The target is a single-stranded DNA-binding protein from an unclassified member of the Bacteroidota.

Target sequence: MEQTVNKTVNKVELTGYMGADPSVFQISKNSKKAIVRMATNENFRNKVGDWEQRTSWHNVVLWGKLAEMADAELRKGMRISVAGRLSYRKYTGKDGQERFVTEVIASEVELLKAETKVSA

Starting minibinder sequence: SSEDLRDIAFDMDRAWYEAEQTEDVELMKRRLAELAEKAKGMSPEAQEMFRDFAEALRELIEKKAQ

Predicted structure:
């Protein structure tokens, strides 16, 4: 019996800031979906030695209680942590053009406060 | 488990997307049943997340069946 050597992993963790209030949709009496747009920032030195910042934007999809939490508690500018999986989708626009979008399907979302980092 | 939560959230999102794209009610029912069976083997937290979703998907199926 061979061990499985081709296992794959689809796991994402992001910590960053809300770019807007969540878009929240009621999909049934007791269930919601929410879409959160969040930014992550990376600092690096440029060629002349100055620090620069690169911002990446992420679309995060929340279901159920996570969407309810977002509706009740998450607002533009707040710092959050997200765990989930990457999902890729095609959308056909009104002009018939296919567009590809990457989303993080969240399994966990946490609202963070300013915290002092504990160094090892 | 966090792996169960990641798995069920991903499966729920895919199932909903598929349901929005089809009028095949029997396919939607099969997908819901498959997810329900899968969820039984998952952690209590994942089962709870799925429970409300399952109700929502069932409502969508009934709507399309009309």
């Amino acid at each position: 019996m061979e061990q499985t050597v081709n296992k794959t992993v689809n796991k994402v963790e992001l910590t960053g800031y809300m770019g807007a209030d969540p878009s929240v949709f009621q999909i049934s009496k007791n269930s919601k979906k929410a879409i959160v747009r969040m930014a992550t920032n990376e600092n690096f030195r440029n060629k002349v030695g100055d620090w620069e910042q690169r911002t990446s934007w992420h679309n995060v999809v929340l279901w159920g209680k996570l969407a309810e939490m977002a509706d009740a508690e998450l607002r533009k500018g707040m710092r959050i942590s997200v765990a989930g999986r990457l999902s890729y989708r095609k959308y056909t626009g009104k002009d018939g053009q296919e567009r590809f979008v990457t989303e993080v399907i969240a399994s966990e979302v946490e609202l963070l406060k300013a915290e002092t980092k504990v160094s090892a | 488990s966090s792996e169960d939560l990641r798995d069920i959230a991903f499966d729920m999102d895919r199932a909903w997307y598929e349901a929005e794209q089809t009028e095949d009610v029997e396919l939607m029912k099969r997908r819901l049943a498959e997810l329900a069976e899968k969820a039984k083997g998952m952690s209590p937290e994942a089962q709870e997340m799925f429970r409300d979703f399952a109700e929502a998907l069932r409502e969508l199926i009934e709507k399309k069946a009309q």

All structures and binding effects described here are computed rather than measured.

## Trial 1: M12V

In silico, M12V should raise affinity for the target. Met12, on the binder's first helix, rests against target Trp63, and valine keeps that contact with a shorter, more rigid side chain. On helix 3, binder Glu55 and Glu59 now meet target Asn30 and Ser28, respectively, so the smaller residue may let the helices settle closer to the target. Val12 is carried forward.

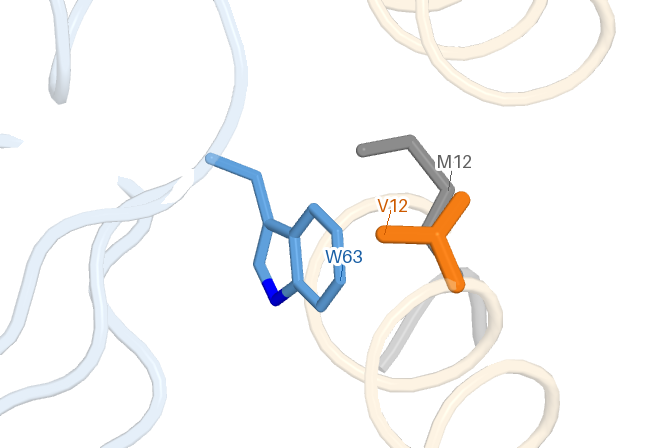
M12V beside target Trp63, with the old side chain in gray, the new one in orange and the target in blue. Each close-up shows one of several predicted models, with close polar atoms joined by dashes; some don't hold up in repeat predictions, and the text doesn't count them.

## Trial 2: R14E and D52K

The R14E/D52K variant's affinity is estimated to be lower than that of the best design so far. Glu14 removes a positive charge near target Arg89 but only grazes that residue. On helix 3, Lys52 trades a backbone hydrogen bond with target Ser31 for contact with target Asn30 and a salt bridge to target Glu68. The charge pairing looks attractive but evidently does not compensate, and neither substitution can be blamed alone.

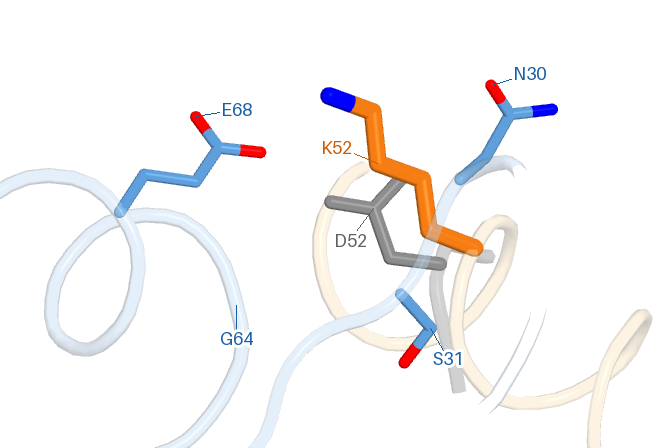
D52K with target Asn30, Ser31 and Glu68.

## Trial 3: R6I

Against the best design so far, R6I is predicted to make a far poorer binder. Arg6 on helix 1 lies against target Lys11, Gly84, Arg85 and Ser107, despite the neighboring positive charges. Isoleucine relieves that repulsion but no longer reaches the lysine, and helix 3 loses contacts with target Lys65, Asn30 and Ser28. Arginine's reach seems to be worth more than its charge costs.

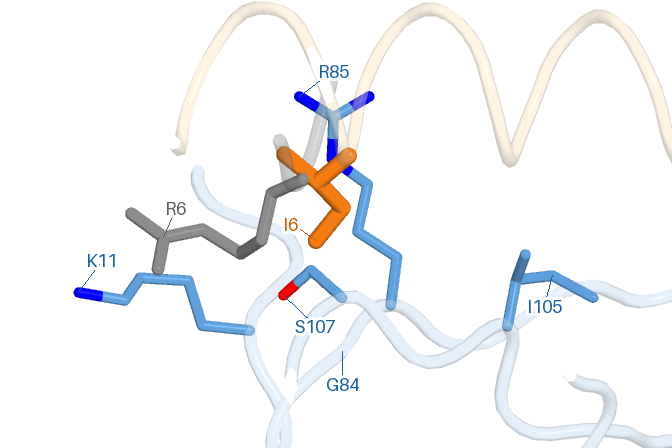
R6I with target Lys11, Gly84, Arg85 and Ser107.

## Trial 4: V12D and F53M

With V12D and F53M, modelled binding is far weaker than for the best design so far. Binder Val12 and Phe53 both touch target Trp63, from helices 1 and 3. The variant cannot be placed reliably, so its contacts are unknown. Burying a carboxylate beside the indole and removing an aromatic partner could each be costly.

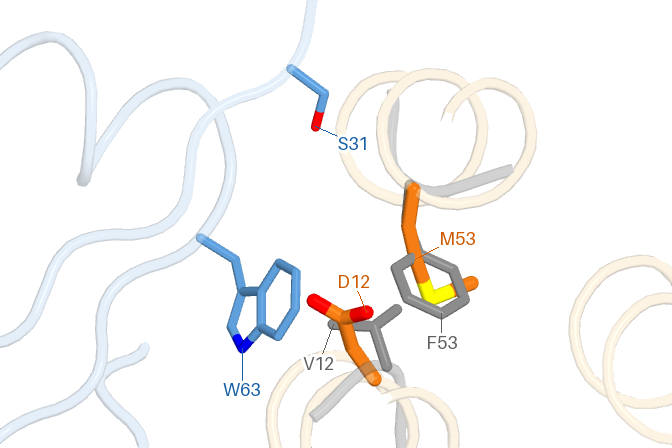
V12D and F53M laid onto the earlier design's pose, with target Ser31 and Trp63.

## Trial 5: D13H and R14Q

In silico, D13H with R14Q should lower affinity. Asp13 on helix 1 hydrogen-bonds to target Trp63, touches target Ile105 and pairs with target Arg89. Histidine loses that salt bridge but keeps the other contacts, also reaching target Val61 and hydrogen-bonding to target Glu103. Gln14 adds a hydrogen bond to target Ser87. The interface looks richer, so the contacts do not readily explain the loss.

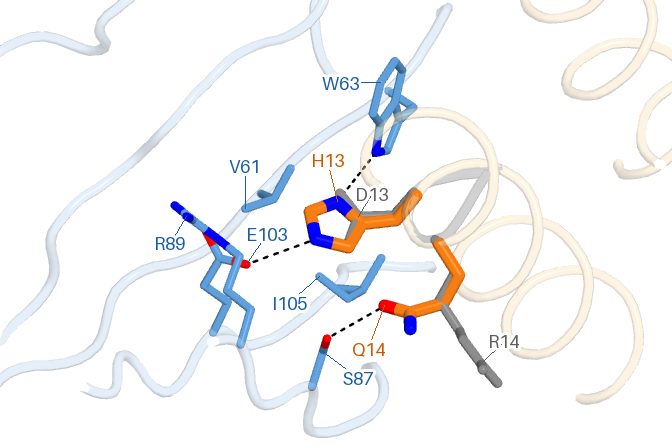
D13H and R14Q with target Trp63, Ser87, Arg89 and Glu103.

## Trial 6: L5F and F10H

The L5F/F10H variant's affinity is estimated to be much lower than that of the best design so far. Phe10 on helix 1 spans the target strand residues Arg85, Ser87 and Ile105, whereas the more polar histidine holds only the arginine. Binder position 5 moves from target Ser107 to target Lys65 and Leu66. Lost nonpolar coverage, added bulk or both could be responsible.

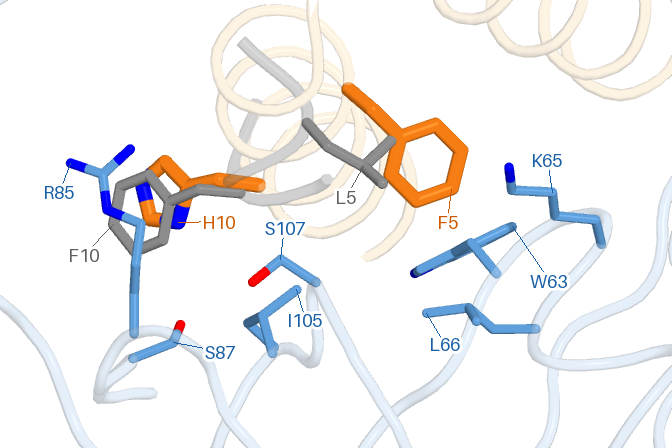
L5F and F10H with target Lys65, Leu66, Arg85, Ser87, Ile105 and Ser107.

## Trial 7: D7N

Against the best design so far, D7N is predicted to leave binding about unchanged. Asp7 on helix 1 forms a salt bridge with target Arg85, and asparagine replaces it with a hydrogen bond. The charge apparently adds little, as is common where water competes for an ion pair. Asp7 stays.

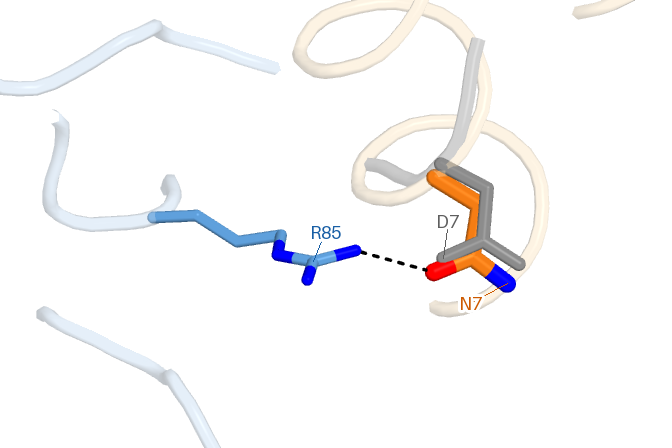
D7N beside target Arg85.

## Trial 8: A9Q

The A9Q variant is computed to bind less strongly than the best design so far. Ala9 on helix 1 just brushes target Trp63, Ile105 and Ala106. Glutamine extends toward target Leu66 and Ser107 without making firm contact, while binder Arg6 slips off target Lys11 and Gly84. There may be room here only for a small side chain.

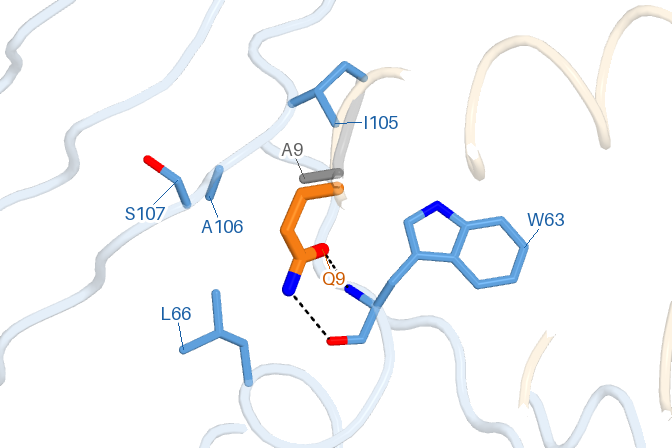
A9Q with target Trp63, Leu66, Ile105, Ala106 and Ser107.

## Trial 9: E48K

In silico, E48K should lower affinity for the target. Glu48 on helix 3 lies along target Lys65 and forms a salt bridge with it. Lys48 finds no stable partner, and binder Glu59 lets go of target Ser28. Repulsion between the two lysines is a likely cause.

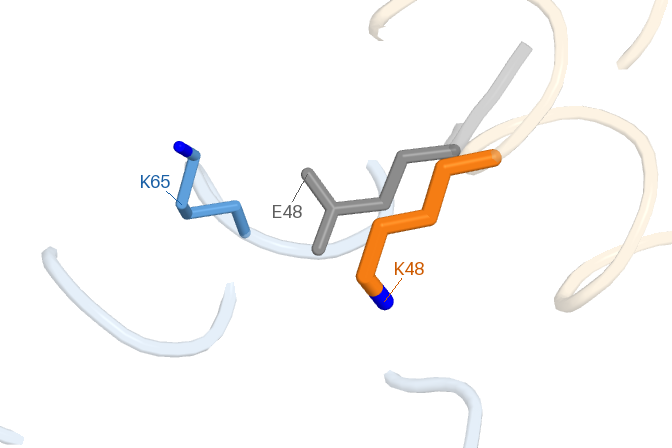
E48K beside target Lys65.

## Trial 10: D13M

The D13M variant's affinity is estimated to fall below that of the best design so far. Methionine sits against target Val61, Trp63 and Ile105, but gives up aspartate's hydrogen bond to the tryptophan and its salt bridge to target Arg89. Binder Val12 also loses the tryptophan. Nonpolar contact alone seems an inadequate replacement for the compact, polar aspartate.

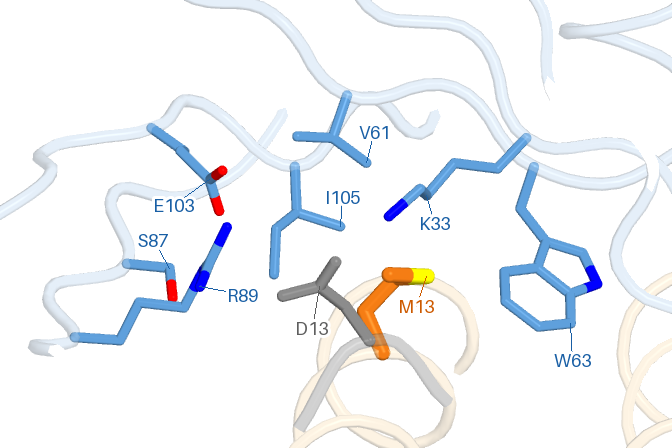
D13M with target Val61, Trp63, Arg89 and Ile105.

## Trial 11: D13E and E48Y

Against the best design so far, D13E with E48Y is predicted to give a much poorer binder. No trustworthy bound arrangement emerges. Glutamate may carry the carboxylate too far for the hydrogen bond that binder Asp13 makes to target Trp63, and Tyr48 has no charge to offer target Lys65. Their effects cannot be separated.

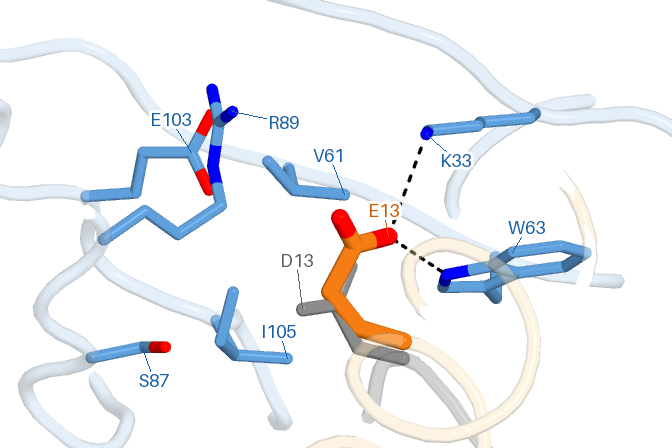
D13E with target Trp63, Arg89, Glu103 and Ile105.

## Trial 12: Y17D and A56G

With Y17D and A56G, modelled binding is stronger than for the best design so far. Tyr17 on helix 1 leans on target Arg89 and Tyr91 and hydrogen-bonds to the backbone of target Lys90. Asp17 keeps only the arginine, taking over the salt bridge from binder Asp13, while binder Arg14 gains a hydrogen bond to target Ser87.

On helix 3, Gly56 merely skims target Ile27 and Ser28, where alanine rested on the isoleucine. The relocated ion pair may help, as may the extra clearance, but neither is tested alone. Both substitutions are carried forward.

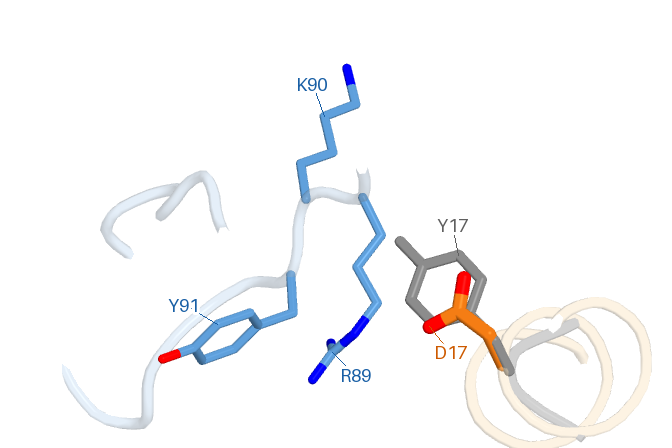
Y17D with target Arg89, Lys90 and Tyr91.

## Trial 13: D13F

In silico, D13F should lower affinity sharply. The ring contacts target Trp63, Ser87, Arg89 and Ile105, but the hydrogen bond to the tryptophan disappears. Binder Phe10 also loses target Ile105, and binder Arg14 loses target Ser87, which suggests crowding. Since Asp13 has already given up its salt bridge, its value probably lies in making that hydrogen bond with little bulk.

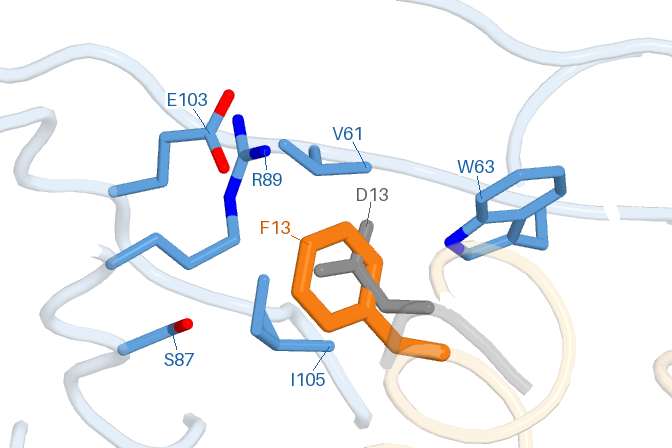
D13F with target Trp63, Ser87, Arg89 and Ile105.

## Trial 14: D7F

The D7F variant's affinity is estimated to be lower than that of the best design so far. Phenylalanine lies against target Arg85 in place of the salt bridge, and binder Arg6 loses target Gly84. Neutral asparagine is tolerated here, so the ring's size or hydrophobicity is a likelier cause than the missing charge.

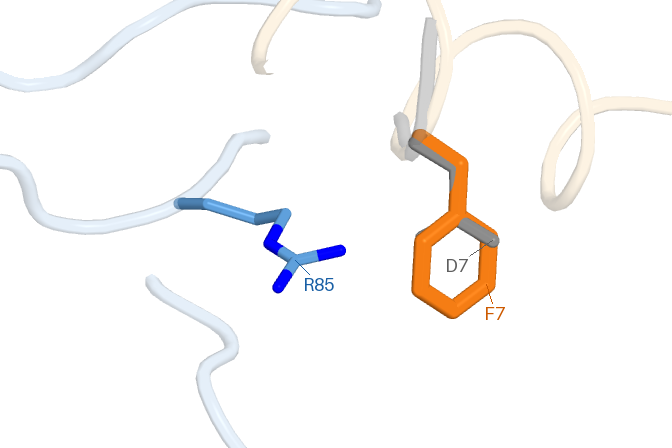
D7F beside target Arg85.

## Trial 15: F53H

Against the best design so far, F53H is predicted to make a poorer binder. Histidine still meets target Trp63, but binder Val12 leaves that ring, and helix 3 loosens at target Ser31 and Lys65. New contacts with target Ser107 and Glu108 do not make up the difference. The tryptophan appears to prefer a nonpolar neighbor at this position.

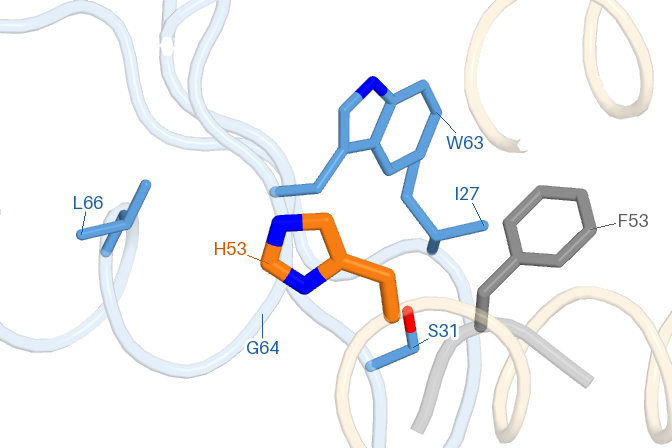
F53H with target Ile27, Ser31, Trp63 and Leu66.

## Trial 16: D7E

The D7E variant is computed to bind about as strongly as the best design so far. The longer glutamate loses the salt bridge and makes only glancing contact with target Arg85. Together with D7N, this suggests that a polar residue suffices and the ion pair is dispensable. Asp7 is again retained.

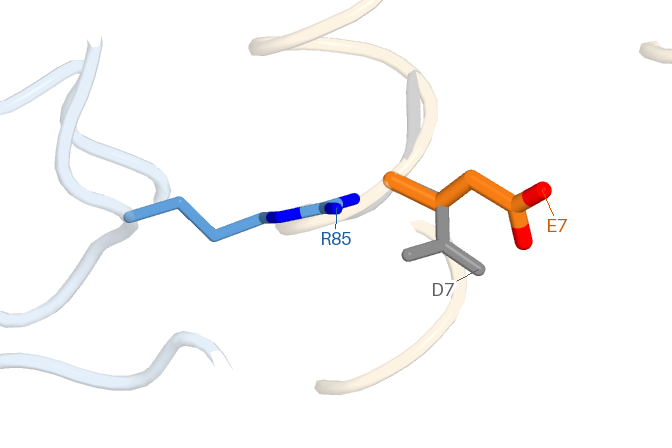
D7E beside target Arg85.

## Trial 17: R14F

In silico, R14F should lower affinity for the target. Binder Arg14 hydrogen-bonds to target Ser87 and lies against target Arg89 despite their shared charge. Phenylalanine makes no lasting contact, and binder Phe10 loses target Ile105. A long, flexible hydrogen-bond donor seems better suited to this polar stretch of strand than a rigid ring.

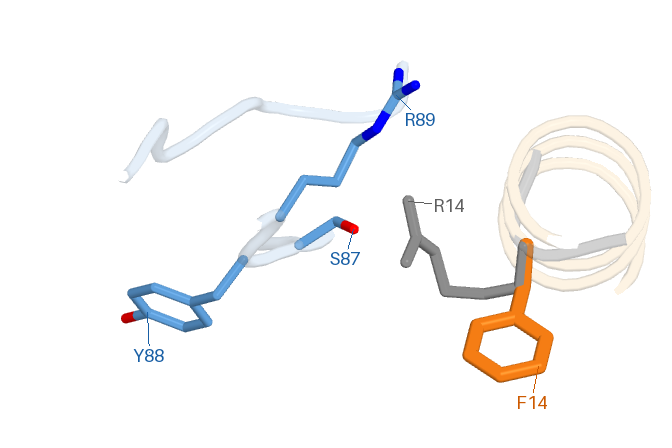
R14F with target Ser87, Tyr88 and Arg89.

## Trial 18: V12L and M49Y

The V12L/M49Y variant's affinity is estimated to be far below that of the best design so far. Binder Val12 and Met49, the latter on helix 3, both sit against target Trp63, and both substitutions add volume. Overfilling the space around the indole is plausible, but the variant's placement is too uncertain to confirm this, and either change could be responsible.

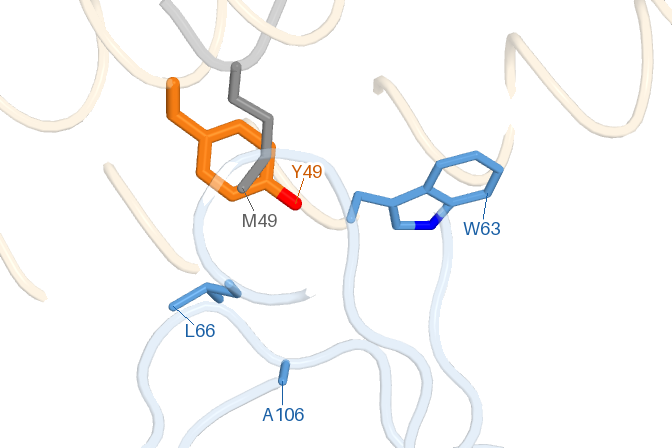
M49Y with target Trp63, Leu66 and Ala106.

## Trial 19: L5M

Against the best design so far, L5M is predicted to make a better binder. Leu5 on helix 1 rests on target Ser107, which methionine only brushes. Binder Met49 gains contact with target Leu66, while binder Glu48 loses its salt bridge to target Lys65. The unbranched side chain may let its neighbors adjust, though the contacts do not clearly explain the gain. Met5 is kept.

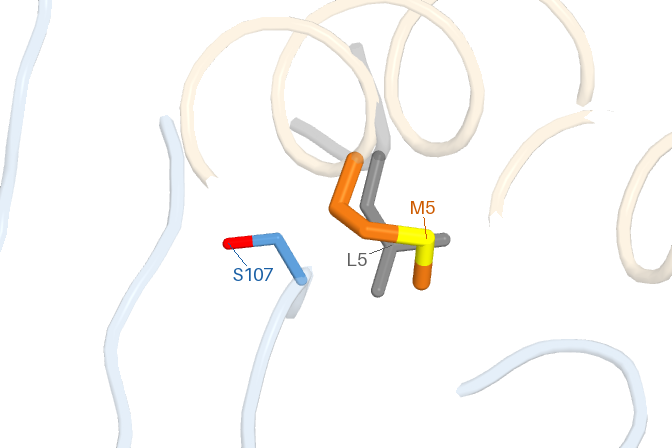
L5M beside target Ser107.

## What the target wants from a binder

The best design overall carries L5M, M12V, Y17D and A56G. It is predicted to bind far better than the starting design, and its interface is modelled with confidence.

Final sequence: SSEDMRDIAFDVDRAWDEAEQTEDVELMKRRLAELAEKAKGMSPEAQEMFRDFAEGLRELIEKKAQ

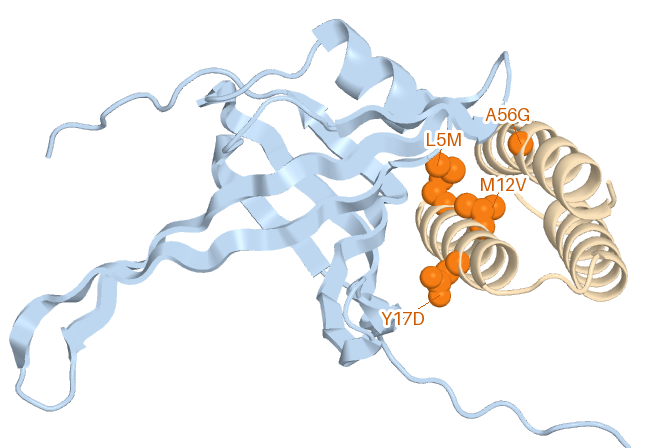
The whole final complex, with the target in pale blue, the binder in pale orange and the side chains that differ from the start as orange spheres.

The predictions favor a snug, nonpolar enclosure for target Trp63, built from binder Val12, Trp16, Met49 and Phe53, with Asp13 supplying a hydrogen bond. Valine is preferred to methionine at position 12 and phenylalanine to histidine at 53, and every variant lacking Asp13 fares worse. Nearby, binder position 9 seems best kept small.

Along the target's strands, they favor the reach of binder Arg6, the aromatic face of Phe10 and the hydrogen bond from Arg14, even though the target surface there is itself positive. Binder position 7 accepts aspartate, asparagine or glutamate. Flexible methionine is preferred at position 5, while Asp17 and Gly56 are supported only as a pair. On helix 3, glutamate at 48 suits target Lys65 better than lysine does, and binder Asp52, Glu55 and Glu59 line the target's polar segment from Ser28 to Ser31.

The predictions argue against extra bulk or polarity in the nonpolar residues around target Trp63, phenylalanine at binder positions 7, 13 or 14, and a positive charge facing target Lys65. They also caution against removing an interface arginine merely because a like charge is nearby.